# Reshaping a nanobody against an actinomycete alpha/beta hydrolase

The target was an alpha/beta hydrolase from Actinomycetes, possibly one domain of a larger protein.

Target sequence: MAATDLGEGEGAGDLVERWGGEAGLSDVLAAHSNAGYLAPLVRETAGLDVPLVAMGAALPPAEGRYALAPPALRDMIAALADADGLLPPWTRWWPSGSLDDVVPADRLTELDAACPRLPVAYVDETFEAPKGWASRPSAYLAFGQTYAEEIEAARSWGWPVRVLDGAHLHHLHAPDEVAAAVIAVATPFVP

The site combined a helical surface bearing A72, L73 and M76 with loops around W94, P95 and T146. The binder was a 121-residue nanobody that approached it mainly through CDR2 and CDR3.

Starting sequence: EVQLVESGGGLVQAGGFLRLSCELRGSISSTATVAWFRQAPGKEREFVAGMDSKGHYLEFVKGRFTISRDNAKSTVYLQMSSLKPEDTAIYFCARPVGDDLPSIFYGPLYWGRGTQVTVSS

Backbone model:
Amino acid sequence: MAATDLGEGEGAGDLVERWGGEAGLSDVLAAHSNAGYLAPLVRETAGLDVPLVAMGAALPPAEGRYALAPPALRDMIAALADADGLLPPWTRWWPSGSLDDVVPADRLTELDAACPRLPVAYVDETFEAPKGWASRPSAYLAFGQTYAEEIEAARSWGWPVRVLDGAHLHHLHAPDEVAAAVIAVATPFVP
Amino acid sequence: EVQLVESGGGLVQAGGFLRLSCELRGSISSTATVAWFRQAPGKEREFVAGMDSKGHYLEFVKGRFTISRDNAKSTVYLQMSSLKPEDTAIYFCARPVGDDLPSIFYGPLYWGRGTQVTVSS
């Protein structure tokens, strides 16, 4: 997982290691910001048996149907599907160059190579939230109160919740939002 | 305090033109990522167009609606042409907290109050 620029004391890597390492686990699925909306579906479809760490992230509902993307985004990305019905990697859903300020250039190349190619069918229809996904080992690492509704949801689901000092949010939000979710998903695919 | 102010809505005949404006006020950067959404009666709010600080953009109503911006005026525009009755909706300006194009769809948004567009047949 990517290194952090957190100040003295605890970094994000220290927190992930503490929460995962107490169970003897070295691998977790980490999702930052808007990527948290995708992480439970990707964990389910990839068959991952790892804890989820949502880091200042949006969350899907615990149950019920939701769309992978709003209708307008779905329509745009569906036109990108190849002849086999597979979408390009997430990094290529967006206008060329638009991720340059979101993800550092060297990380963007790695992310592009690591992103799964989802079937277009996943974005054409609504999906049921994976049964019991919110009851699987999960934790929420909040950066201030930006995602207050998600913090409350995580607490209601019994997740460990840690709220961090807002001074570190600038380093964690801008480069990591999509990269953390996709890098975490891609790691278990590497033997 | 309202940070995003829409204007330019109104009643227009089918086939007509309209330009909506979204003014970025207060401490909001004049180059902040901005998106337009619309909501017709009884329907969910849907994405129309968005633009980041460097001019990368997404447009749902291709060929008819164009997003643009004037950073000196801290204003983002939605230029609508060939309007149809099904374009009738309240049009909202929004700014994602994440300040990038993906965050328009996945993260929390700050919303304007909306401006009504009505297209008569």

Residues are numbered sequentially along each chain, not by an antibody scheme. All structures and outcomes here were computed rather than measured, and real binding may differ.

## L58->I

With L58->I in CDR2, the nanobody's predicted hold on the target tightened. Both side chains lay against target M76, W94 and P95, so the contacts alone did not explain the gain. Isoleucine branches closer to the backbone and may have fitted this nonpolar patch better. This became the working design.

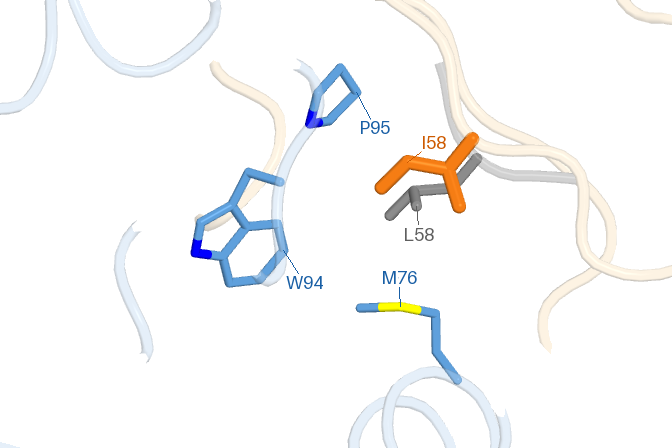
L58->I beside target M76, W94 and P95, with the old side chain gray, the new one orange and target residues blue. Only one of the repeated predictions is pictured each time, with dashes for its possible hydrogen bonds; the description keeps to bonds found in a majority of the models.

## Y106->I

When CDR3 carried Y106->I, predicted affinity held about steady. Tyrosine had touched target L73 and W94 and hydrogen-bonded to W90, whereas isoleucine met T146 and H168. One set of contacts apparently compensated for the other. The working design kept Y106.

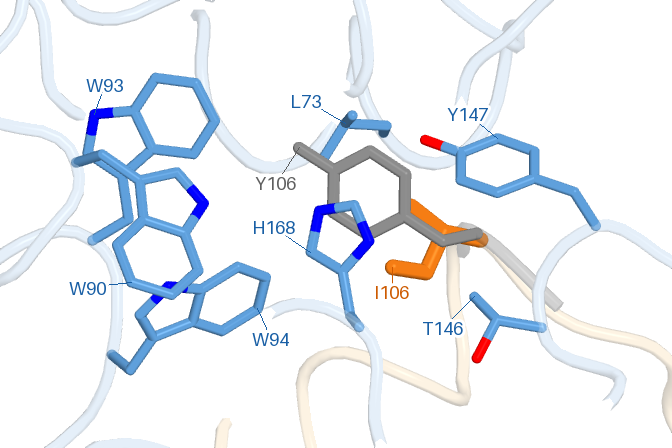
Y106->I with target L73, W90, W94, T146 and H168.

## P108->Y

P108->Y, further along CDR3, was roughly neutral for predicted binding. Proline had rested on target A148. Tyrosine kept that contact, reached E149 and made a backbone-to-backbone hydrogen bond with T146, which binder V97 now also touched. The extra contacts brought no clear benefit, and P108 stayed.

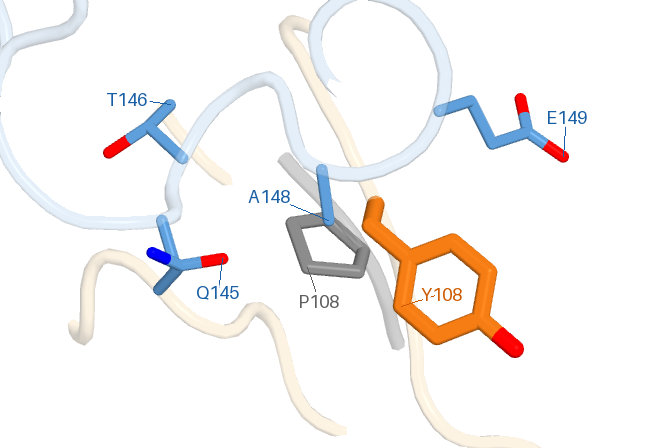
P108->Y near target T146, A148 and E149.

## L101->W

L101->W in CDR3 strengthened the modelled grip. Leucine had reached only target P95, while tryptophan covered both W94 and P95. A broad indole suits aromatic and proline rings, which probably helped.

The surroundings shifted too. Binder D100 left target V102 and hydrogen-bonded to T146, binder Y106 lost its bond to target W90 but touched P70, and binder I58 left target W94. W101 joined I58 in the working design.

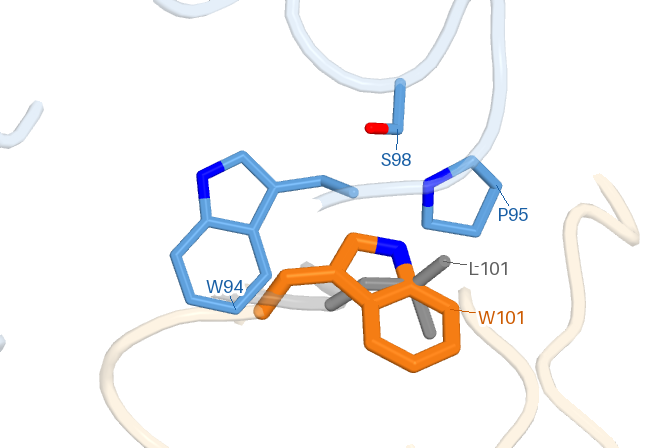
L101->W against target W94, P95 and S98.

## S103->N

With S103->N in CDR3, affinity was expected to fall. Serine had only grazed target Q145 and T146. Asparagine hydrogen-bonded to T146, but binder D100 lost its own bond to that residue. Binder P102 and Y106 gained contacts with target W90 and N34, respectively. The larger side chain may have upset the loop's fit, and the change was dropped.

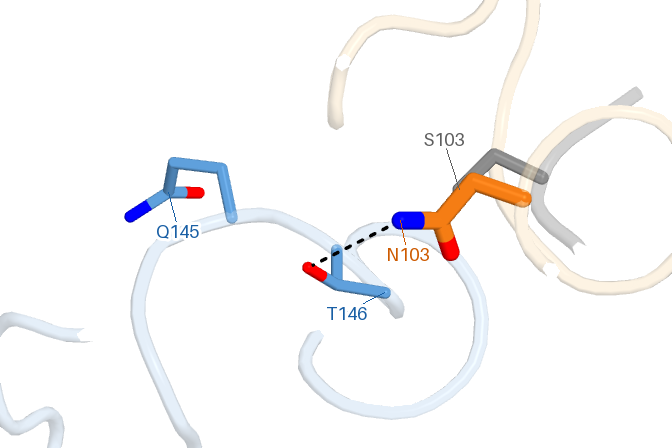
S103->N beside target Q145 and T146.

## G98->N

The effect of G98->N in CDR3 was computed to be unfavorable. Glycine had scarcely met target Q145 and T146, while asparagine lay against T146 and hydrogen-bonded to it. Binder P102 and P108 picked up target W90 and T146, respectively, but the bond from binder D100 to T146 again disappeared. Binder E46 also came near target D75, bringing two negative charges together. Either could have contributed, and G98 was retained.

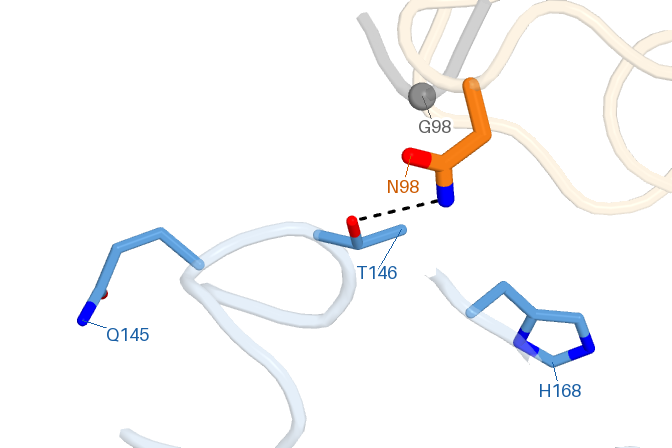
G98->N near target Q145, T146 and H168.

## F105->H

With F105->H in CDR3, the predicted hold loosened sharply. Phenylalanine had nestled among target A72, L73, M76 and W94. Histidine kept the last three but lost A72, and binder Y106 came away from target P70. A smaller, polar ring was probably a poor match for so hydrophobic a patch. F105 remained.

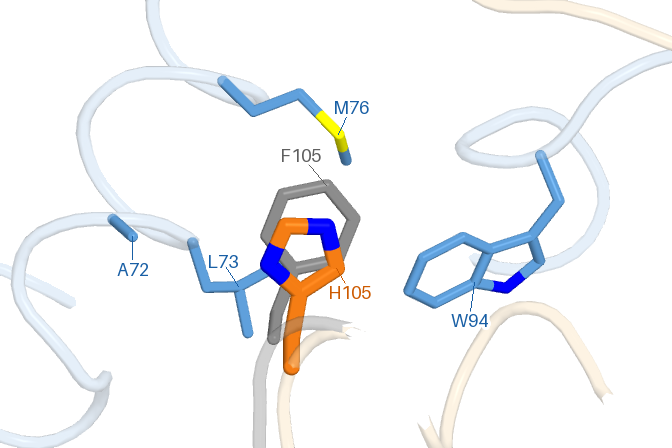
F105->H among target A72, L73, M76 and W94.

## Y106->I alongside W101

Y106->I, now in a binder carrying W101, left expected affinity about where it was. Tyrosine had contacted target P70, L73 and Y147, and isoleucine kept all three while adding T146. Elsewhere, binder F47 and I58 lost target M76, and binder H56 lost a hydrogen bond to the backbone of target S96. The aromatic ring seemed dispensable, but replacing it offered no advantage, so Y106 stayed.

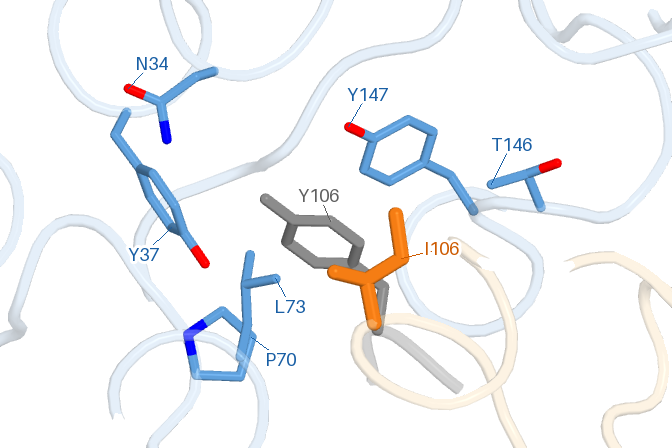
Y106->I with target P70, L73, T146 and Y147.

## P102->I

P102->I in CDR3 was favorable for predicted binding. Proline had touched only target W94, whereas isoleucine also reached T146, Y147 and H168. Its branched hydrocarbon probably filled the space between these largely aromatic residues, outweighing the loss of binder H56's bond to the target S96 backbone. The working design now carried I58, W101 and I102.

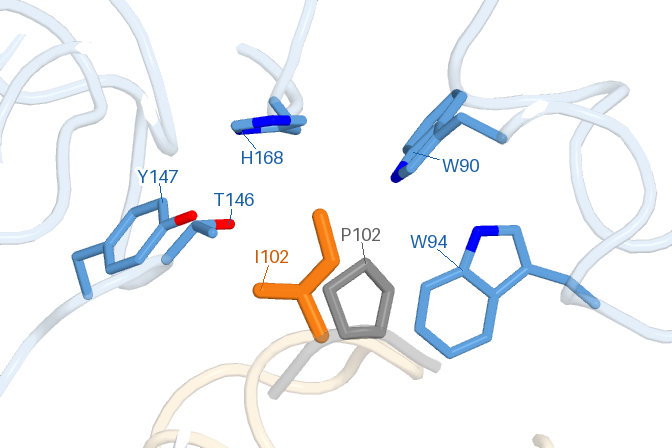
P102->I among target W94, T146, Y147 and H168.

## S103->G

S103->G weakened the modelled hold. Serine had brushed target Q145, T146 and Y147, and glycine brushed only T146, although binder H56 regained its bond to the target S96 backbone. These small differences did not readily explain the decline. Since asparagine had also fared worse, serine may have suited the local loop shape. It was kept.

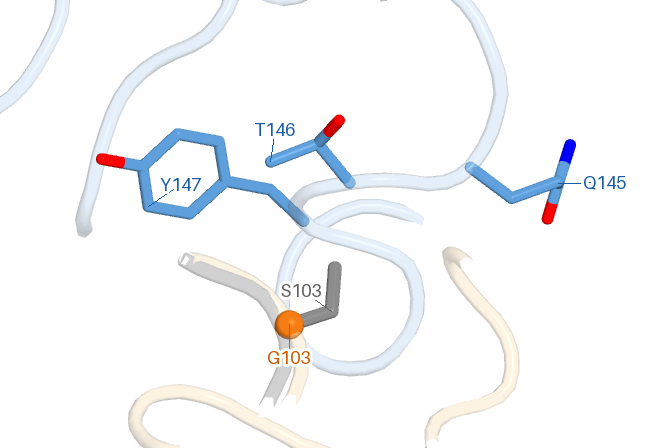
S103->G beside target Q145, T146 and Y147.

## G107->V

When CDR3 carried G107->V, predicted affinity fell steeply. Glycine had only skimmed target A148 and E149, while valine pressed against T146. Binder I102 exchanged target Y147 for W90, and binder Y106 lost target Y37. Adding a side chain may have distorted the loop and displaced these neighbors. The change was discarded.

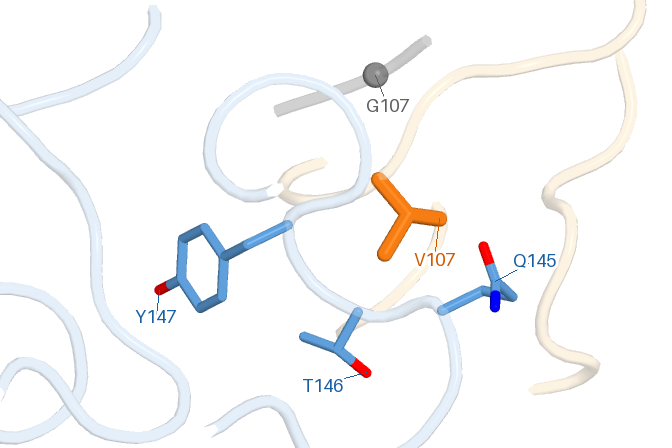
G107->V near target Q145, T146 and Y147.

## P108->G

P108->G had little computed effect on binding. Proline had lain against target A148 and E149, which glycine hardly reached. Meanwhile, binder I102 gained target W90, and binder S103 settled against target T146 and hydrogen-bonded to its backbone. With tyrosine and glycine both tolerated, position 108 looked permissive. The working design kept proline.

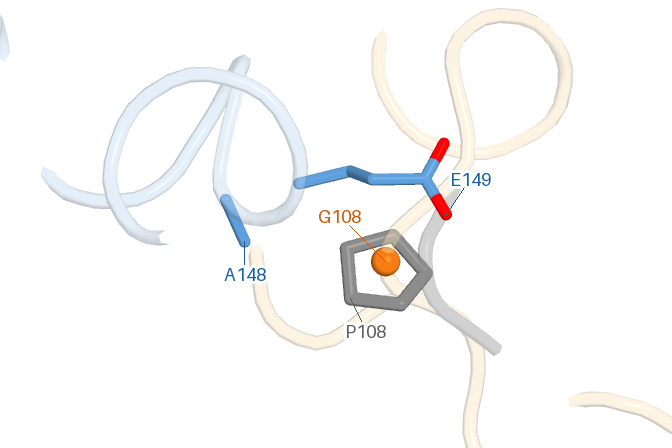
P108->G beside target A148 and E149.

## G107->D

With G107->D, the predicted grip slackened greatly. Where glycine had made only glancing contact, aspartate touched target A148 and hydrogen-bonded to its backbone, while binder P108 lost A148. Nearby target E149 might have disfavored an acid, but uncharged valine had also fared much worse. A need for glycine's small size or backbone freedom better fitted both results, and G107 stayed.

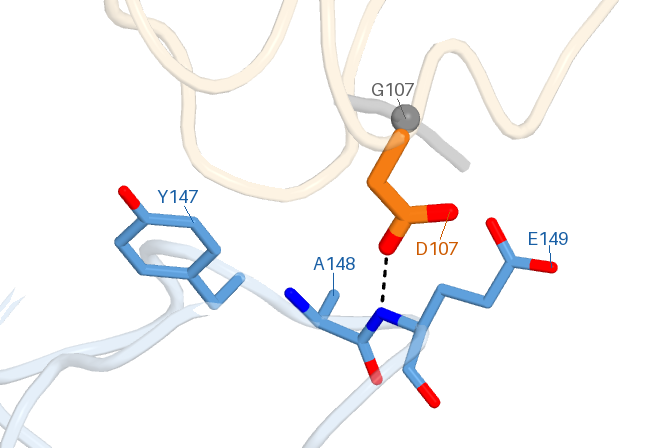
G107->D near target Y147, A148 and E149.

## S103->K

With S103->K, affinity was expected to drop markedly. Lysine replaced serine's light contacts with packing against target T146 and a hydrogen bond to its backbone. However, binder I102 lost target Y147 and binder P108 lost target A148. All three replacements for serine had fared worse, suggesting that the loop needed a small side chain here, though more than glycine offered. S103 was retained.

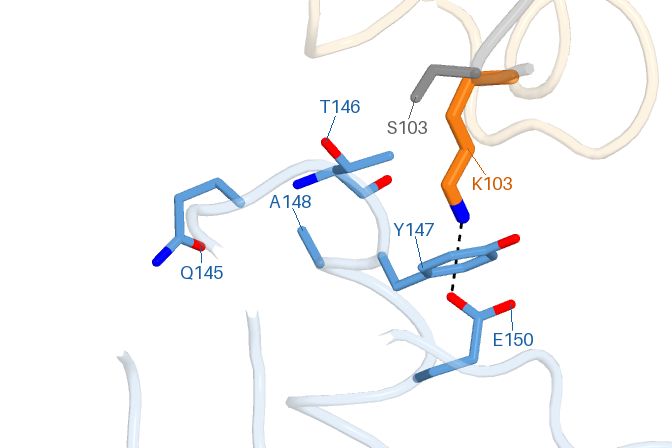
S103->K with target T146, Y147, A148 and E150.

## K54->H

K54->H in CDR2 was about neutral for predicted binding. Lysine's salt bridge with target D101 became a hydrogen bond from histidine to the same residue. A polar partner seemed sufficient, even without a full positive charge. The working design kept K54.

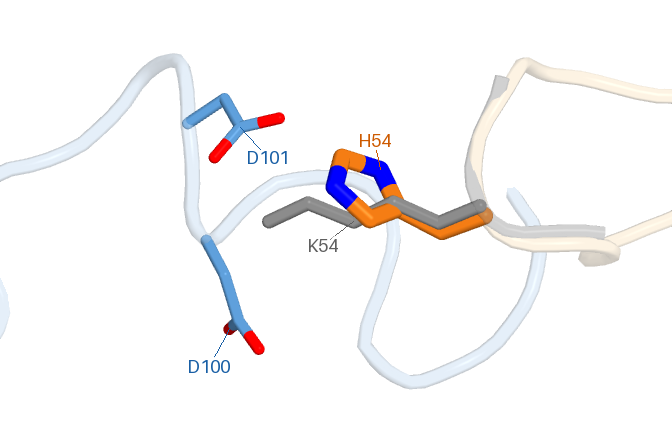
K54->H beside target D100 and D101.

## What this target wants from a binder

The best design combined L58->I, L101->W and P102->I. Its predicted binding was far better than that of the starting nanobody, and its interface was modelled with confidence.

Final sequence: EVQLVESGGGLVQAGGFLRLSCELRGSISSTATVAWFRQAPGKEREFVAGMDSKGHYIEFVKGRFTISRDNAKSTVYLQMSSLKPEDTAIYFCARPVGDDWISIFYGPLYWGRGTQVTVSS

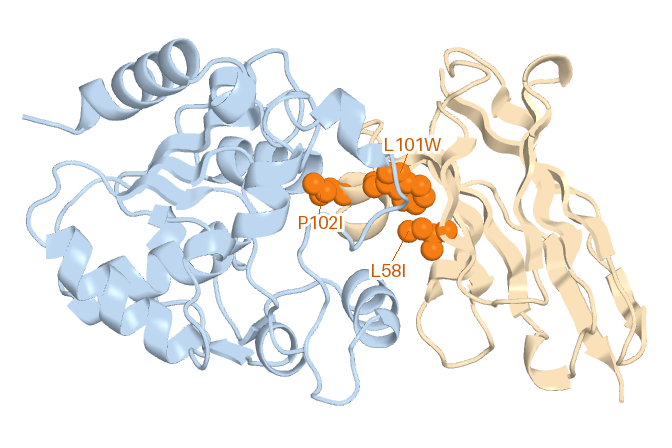
The final complex, with the target pale blue, the binder pale orange and the side chains changed from the start as orange spheres.

The predictions favored a hydrophobic center. On the binder, that meant isoleucine at 58 against target M76 and P95, a broad aromatic at 101 over target W94 and P95, and a branched nonpolar residue at 102 reaching target W94, T146, Y147 and H168. Phenylalanine at 105 suited the target patch of A72, L73, M76 and W94.

Around this center, binder position 106 accepted tyrosine or isoleucine, 108 tolerated very different sizes, and 54 could meet target D101 with lysine or histidine. Binder H56, F60 and D100 also made contacts but were never varied.

The predictions argued against a polar ring at binder position 105 and against replacing binder G98, S103 or G107, even though those small residues made little contact themselves. New hydrogen bonds to the target's T146–A148 loop repeatedly came without any predicted gain, so each is best judged alongside the contacts it displaces.